The target is the Clp protease ClpS from Bacteroidota.

Target sequence: MTHYFSNILRDQESPKINPKELEQIDVLEEKEHQIILYNDDVNTFEHVIDCLVKICEHNYLQAEQCAYIVHHSGKCSVKTGSLDELVPKCNALLEEGLSAEVV

Starting binder sequence: GKKKKKKKKKLKKLLRIISWTVKFFISQIAKGKKIKYILSPPLLESILAVGKKKAKENPDNEELQEGVKAFEFFVKLMKEQ

This is the structural model for those sequences.
Amino acid sequence: MTHYFSNILRDQESPKINPKELEQIDVLEEKEHQIILYNDDVNTFEHVIDCLVKICEHNYLQAEQCAYIVHHSGKCSVKTGSLDELVPKCNALLEEGLSAEVV
Amino acid sequence: GKKKKKKKKKLKKLLRIISWTVKFFISQIAKGKKIKYILSPPLLESILAVGKKKAKENPDNEELQEGVKAFEFFVKLMKEQ
């Protein structure tokens, strides 16, 4: 089991460098990113609010407003920051069953 | 100097993002799930491009080499699912 993924990677062709690779790490890191939360019909209002408070560090009023916006408008930006801050938080939202992504 | 230290810190941040993302993809497969987009497709492509460039610039960094390979594999897999 421990080497299962390594075996899969060995079976794939080695990635080729794309000559159109343009962005430097400086630009990617300096850009402000967002977590976008999307509406779904599975999660309760209370669950969404709780996740926003504990994962995105919202206060209750902020989380309630975001949950309302998500419900009525389909999506809401719930956190901004650097990639290294947002990726773990977005992962935690996904682990809680919410629909989210970093942009 | 200060520029070298800053570049090393930025490389560590890139590796952390790649590692988190790959671990997330692995966990989705282990749970028998389709792989979800934790990063938007344009952002995935941007990170992959930067990662490939840094892997070329740091050929002795095995963690970076393996991370970028795994990341690229999952980006391709997501496009095909």

All structures and binding effects described here were predicted by computer rather than measured in a laboratory.

## Step 1: K13R and I38V

Our model suggested that K13R with I38V left recognition of the target about the same. In the binder's first helix, position 13 traded a salt bridge with target E29 for one with target D84 as the pose shifted. In the binder's loop, the smaller V38 kept isoleucine's packing against target C90, N91 and L94 and its backbone hydrogen bond with target V102. The starting sequence remained the working design.

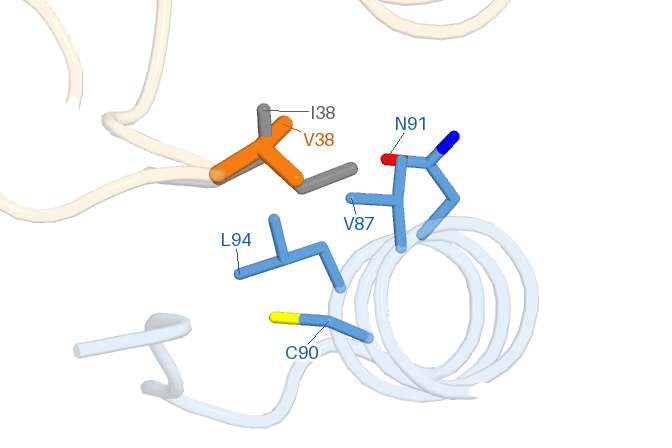
I38V beside target V87, C90, N91 and L94, with the old binder overlaid on the new pose, the old side chain gray, the new one orange and target residues blue. The close-ups each come from a single predicted structure, whose polar contacts are dashed; the text goes by what most predictions agree on, which may be fewer bonds.

## Step 2: K52R and F74K

Against the working design, K52R with F74K likely lost heavily on binding and was discarded. Neither K52 in the binder's second helix nor F74 in its third had steadily touched the target, yet the variant could not be placed reliably. Replacing an aromatic ring with a charge may have disturbed the binder's own fold.

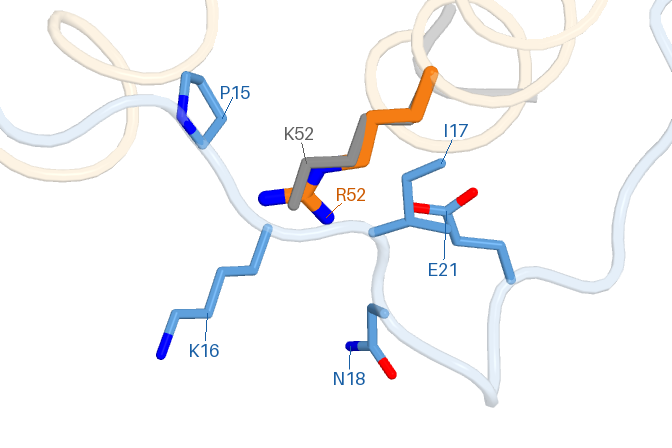
K52R overlaid on the earlier pose, near target K16, I17, N18 and E21.

## Step 3: F24M and K53A

As a result of F24M and K53A, predicted affinity decreased, and neither was kept. In the binder's first helix, F24 had rested against hydrophobic target L94, whereas methionine met polar target N91, plausibly a poorer match. Binder position 53 only grazed the target in either form. Binder K10 and L14 also lost their packing against target I25.

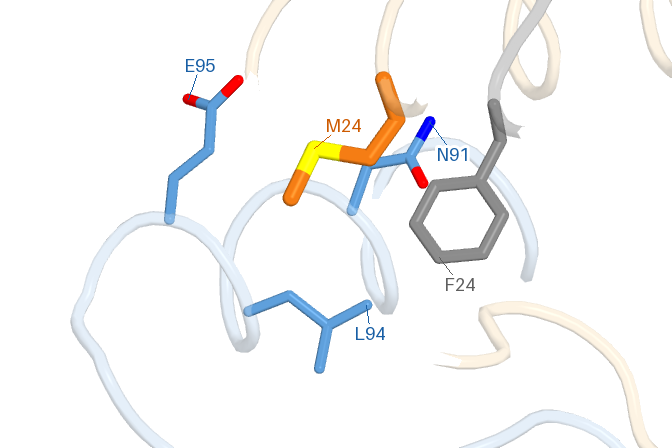
F24M beside target N91, L94 and E95.

## Step 4: S27I and K31P

Our model suggested that S27I with K31P severely hindered recognition, so the pair was dropped. In the binder's first helix, S27 had brushed target E95 and K31 had formed a salt bridge with it. No dependable pose emerged afterward. Proline removes the positive charge and tends to disrupt helices, while isoleucine cannot hydrogen bond to a carboxylate through its side chain, so either could have contributed.

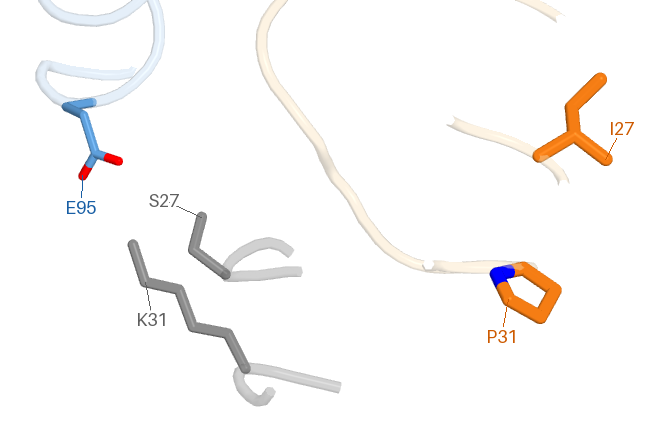
S27I and K31P overlaid on the earlier pose, near target E95.

## Step 5: K54W and F73L

Compared with the working design, K54W with F73L likely lost by a wide margin and was set aside. Binder K54, in the second helix, had lain against target I25, while binder F73 had no lasting target contact. The variant's placement was uncertain, leaving crowding by tryptophan and looser packing within the binder as conjectures.

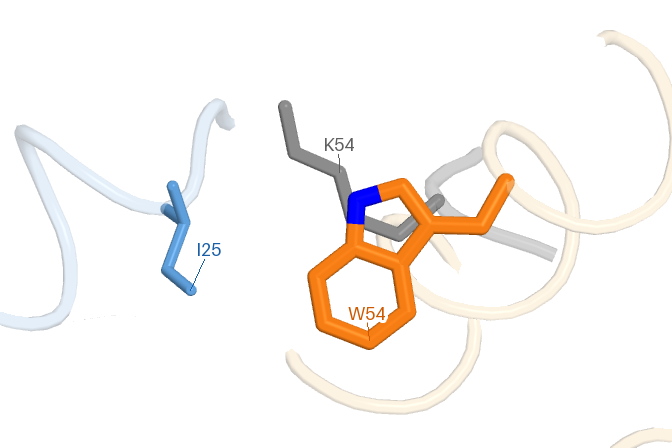
K54W overlaid on the earlier pose, near target I25.

## Step 6: I26F, I29W, S40H and F74I

With I26F, I29W, S40H and F74I, computed affinity fell, and the working design stood. In the binder's loop, H40 kept serine's backbone hydrogen bond with target V102 and packing against V103, and also reached target E101. The other substituted positions made no steady target contact. Binder K31, however, lost its salt bridge with target E95, and binder K10 left target I25, which may have outweighed the added contact.

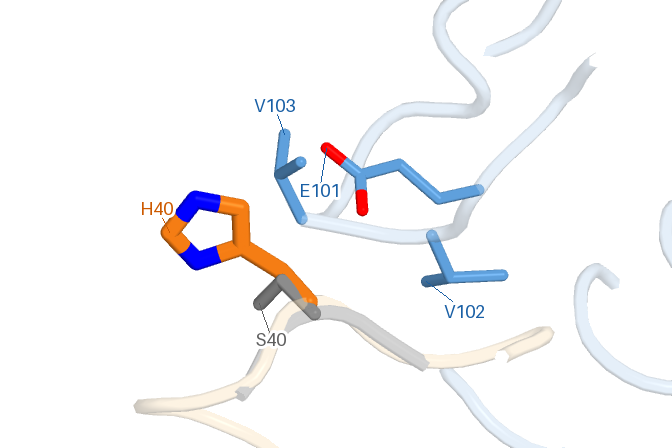
S40H beside target E101, V102 and V103, with the old binder overlaid on the new pose.

## Step 7: R16D, I47V, A49P and F73W

Our model suggested that R16D, I47V, A49P and F73W together greatly hindered recognition, and none was retained. Binder R16 had paired with target D84, and binder I47 had packed against target L28 and L83; the other positions had no steady partner. The variant found no reliable pose. Aspartate facing aspartate and a proline inside the second helix were both plausible causes.

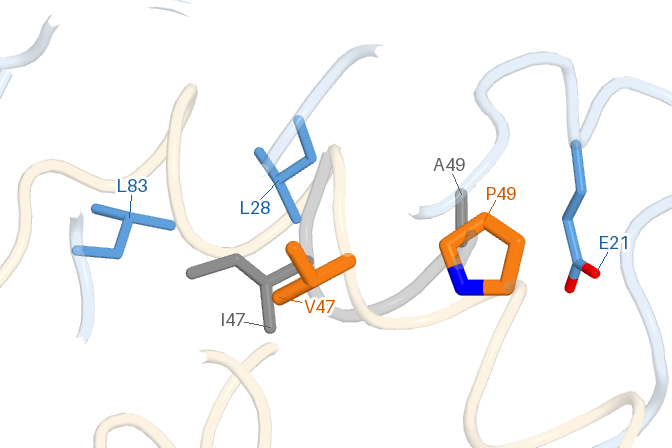
I47V and A49P overlaid on the earlier pose, near target E21, L28 and L83.

## Step 8: I38V, S46E, I47L and K54Q

Against the working design, I38V, S46E, I47L and K54Q likely won on binding, and all were carried forward. In the binder's second helix, E46 packed against target L28, which serine had only skimmed, while Q54 kept lysine's contact with target I25. Binder L47 gave up target L83 and only brushed L28, and binder V38 preserved the loop's contacts.

Elsewhere, binder W20 gained target D84 and binder F24 gained target E95, while binder L43 left target L83. Glutamate's longer reach may have helped, but no substitution could be credited alone.

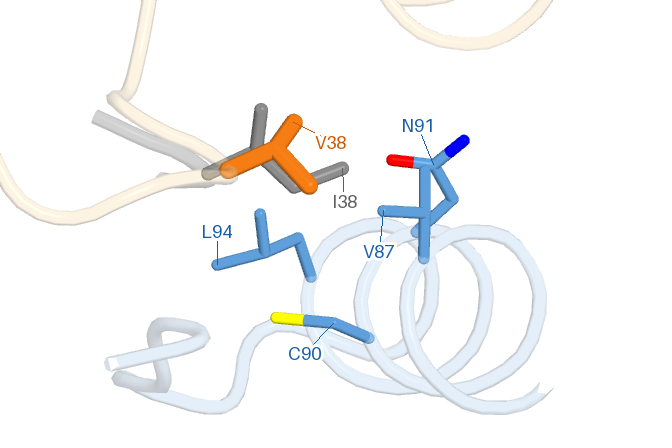
I38V beside target V87, C90, N91 and L94.

## Step 9: Y37R

As a result of Y37R, predicted affinity increased, and this variant became the working design. Tyrosine in the binder's loop had only grazed target L94, A100 and E101, whereas arginine formed a salt bridge with that glutamate. Because the substitution came alone, the gain belonged to it, probably through charge pairing, although the pose also shifted and binder K13 lost its packing against target E29.

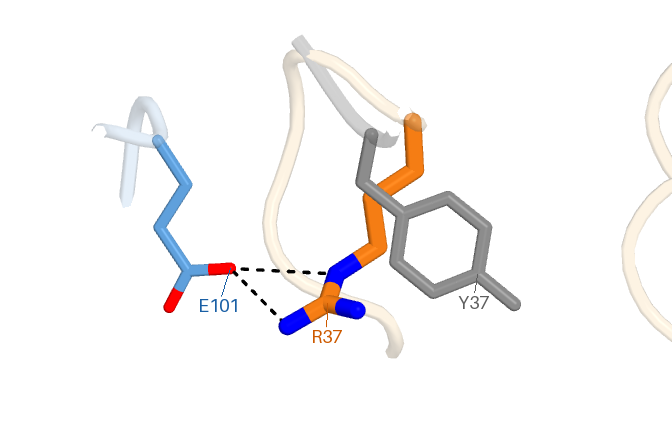
Y37R beside target E101, with the old binder overlaid on the new pose.

## Step 10: K4E

Our model suggested that K4E had little effect on recognition, and it was not adopted. Near the start of the binder's first helix, neither residue steadily touched the target, which may explain why a charge reversal was tolerated. The pose shifted, and binder K13 regained target E29.

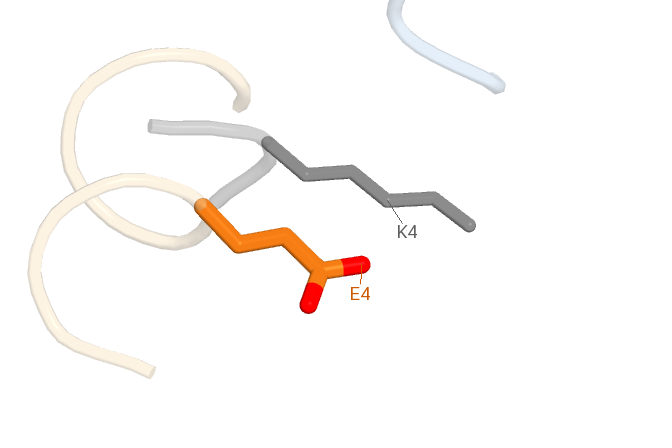
K4E with the old binder overlaid on the new pose and no target residue close enough to draw.

## Step 11: I17M and R37K

Relative to the working design, I17M with R37K likely lost badly on binding and was rejected. In the binder's first helix, M17 kept isoleucine's contact with target L83 but lost D84. Binder K37, though still positive, did not reproduce arginine's salt bridge with target E101, perhaps for lack of reach. In the shifted pose, binder W20 also left target D84 and V87. Both substitutions looked conservative, and their costs could not be separated.

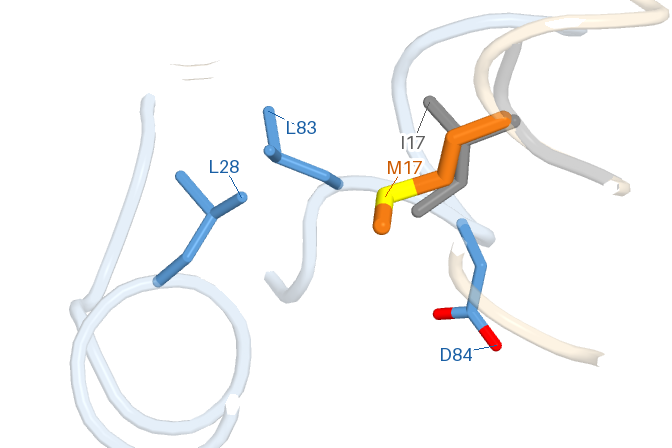
I17M beside target L28, L83 and D84, with the old binder overlaid on the new pose.

## Step 12: K4L, K10W, K31H and D60N

Following K4L, K10W, K31H and D60N, modelled affinity dropped sharply, and the set was discarded. Binder W10 packed against target I25, L28 and E29 but gave up lysine's salt bridge with target D26. Binder H31 lost the bridge to target E95, while positions 4 and 60 still had no steady contact. New packing in the shifted pose apparently could not replace the charge pairs along the first helix.

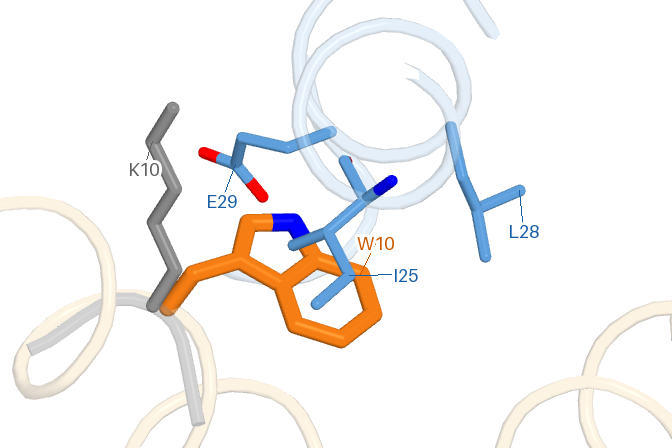
K10W beside target I25, L28 and E29, with the old binder overlaid on the new pose.

## Step 13: T21Q and E57Q

Our model suggested that T21Q with E57Q hindered recognition, so neither was kept. In the binder's first helix, Q21 only skimmed target V87, as threonine had, and brushed N91. In the second helix, previously unengaged position 57 gained a hydrogen bond to target E21. The pose moved and binder K10 lost packing against target D26, but the contacts did not clearly explain the decline.

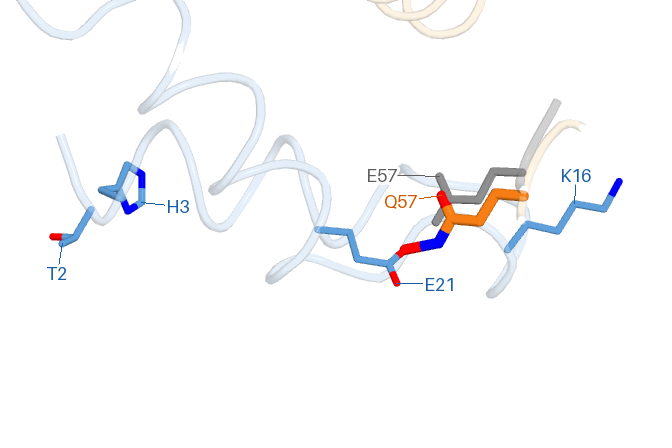
E57Q beside target T2, H3, K16 and E21.

## Step 14: T21I and L64F

Against the working design, T21I with L64F likely won on binding, and both were carried forward. Binder I21 settled against target V87, which threonine had scarcely reached, plausibly because a hydrophobic side chain suits valine better. As the pose shifted, the backbone of binder W20 gained a hydrogen bond to target N91, which binder V38 left. Position 64, in the binder's third helix, had no steady target contact either way but may have acted indirectly.

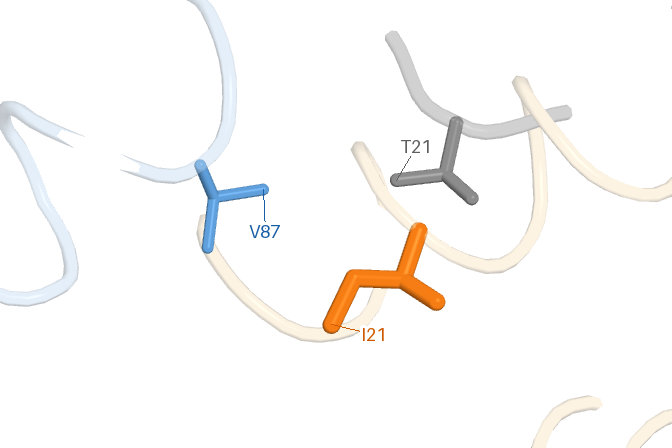
T21I beside target V87.

## Step 15: K13R

With K13R alone, predicted affinity held, and lysine stayed. Binder R13 kept the packing against target D84 and added a salt bridge with target E29, while binder S27 lost a hydrogen bond to target E95. These changes may have cancelled, or the new bridge may have been worth little.

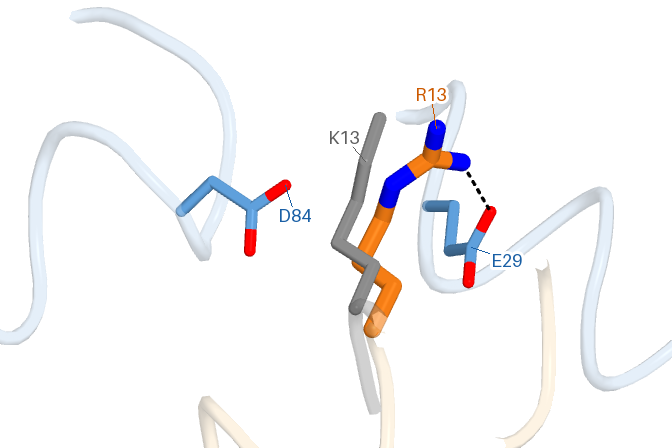
K13R beside target E29 and D84.

## Step 16: W20N

Our model suggested that W20N left recognition about unchanged, and the working design kept tryptophan. That ring, in the binder's first helix, had covered target D84, V87 and P88. Asparagine lost this packing but retained the backbone hydrogen bond to target N91. The ring may have mattered less than its size implied, or new contact between binder E57 and target E21 in the shifted pose may have compensated.

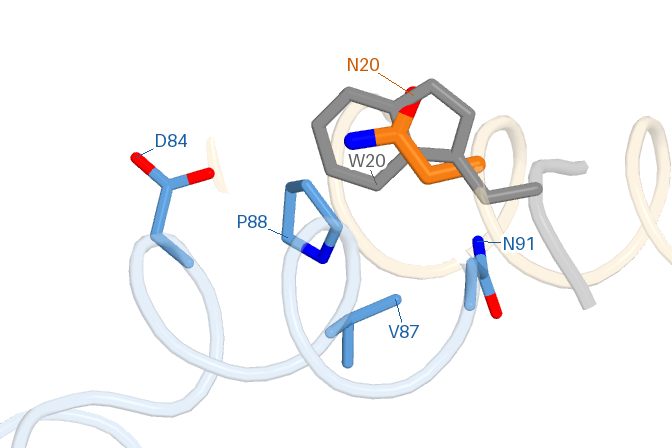
W20N beside target D84, V87, P88 and N91.

## Step 17: K7N, I17K, S19I and E63V

Set against the working design, K7N, I17K, S19I and E63V likely lost heavily and were dropped. Of these binder positions, only I17 had engaged the target, at L83 and D84; lysine merely brushed target E29 and L83. The pose shifted, separating binder R16 from target D84 and binder F24 from target L94. A charge at a hydrophobic contact was a plausible cause, though not an isolated one.

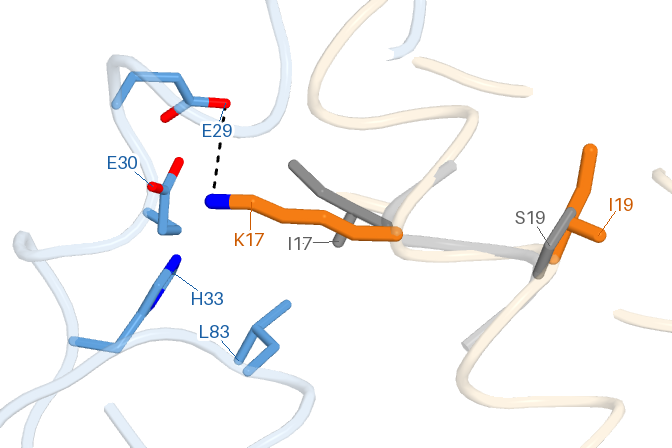
I17K and S19I near target E29, E30, H33 and L83, with the old binder overlaid on the new pose.

## Step 18: K3L and K4E

After K3L and K4E, expected affinity held, and neither was adopted. Near the binder's amino terminus, L3 reached target I17 and L22, where lysine had made no steady contact, and position 4 stayed unengaged. Binder K53 also gained a hydrogen bond to target Q24. The contacts did not explain the lack of benefit.

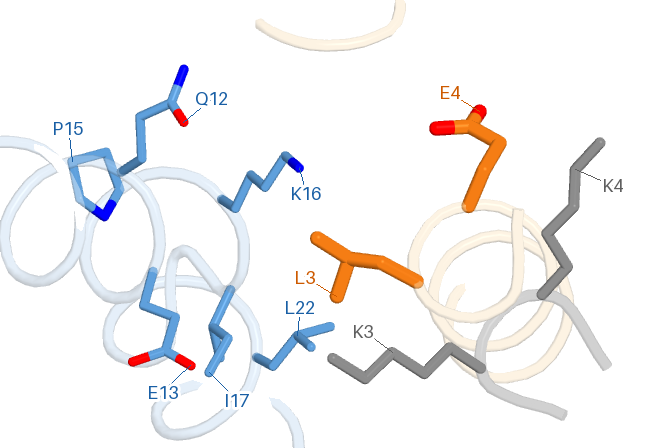
K3L and K4E near target P15, K16, I17 and L22.

## The resulting design

The best design came from step 14 and carried T21I, Y37R, I38V, S46E, I47L, K54Q and L64F. It was predicted to bind far better than the start, with a confidently modelled interface.

Final binder sequence: GKKKKKKKKKLKKLLRIISWIVKFFISQIAKGKKIKRVLSPPLLEELLAVGKKQAKENPDNEEFQEGVKAFEFFVKLMKEQ

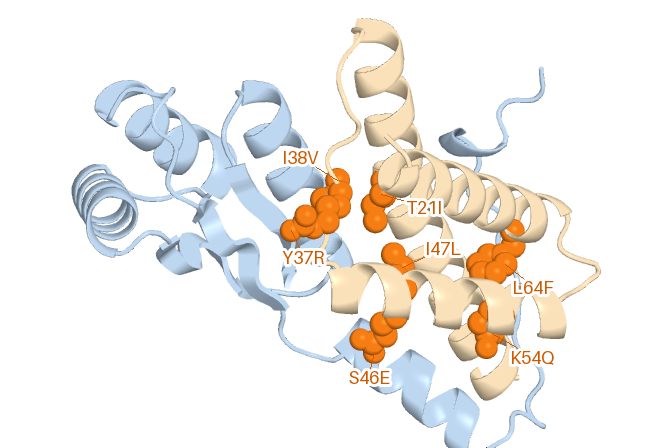
The whole final complex, with the target pale blue, the binder pale orange and side chains that differ from the start as orange spheres.

## What the predictions favor

The predictions favored hydrophobic packing bordered by positive charges. In the binder's first helix, I17, I21 and F24 supplied nonpolar side chains for target L83, V87 and L94, while binder K10, R16 and K31 paired with target D26, D84 and E95. Binder positions 4, 13 and 20 tolerated the substitutions tested singly.

In the binder's loop, arginine at position 37, facing target E101, had the clearest individual support. Binder V38 and S40 held target V102 through their backbones, with L39 and L43 packing alongside. In the second helix, binder E46, V50 and Q54 offered side chains able to rest against target I25 and L28.

The predictions argued against removing the salt bridges at binder positions 10, 16, 31 and 37, putting proline in helices, placing charge at position 17, and replacing F24, F73 or F74. These cautions came from combined substitutions, so each remains an inference.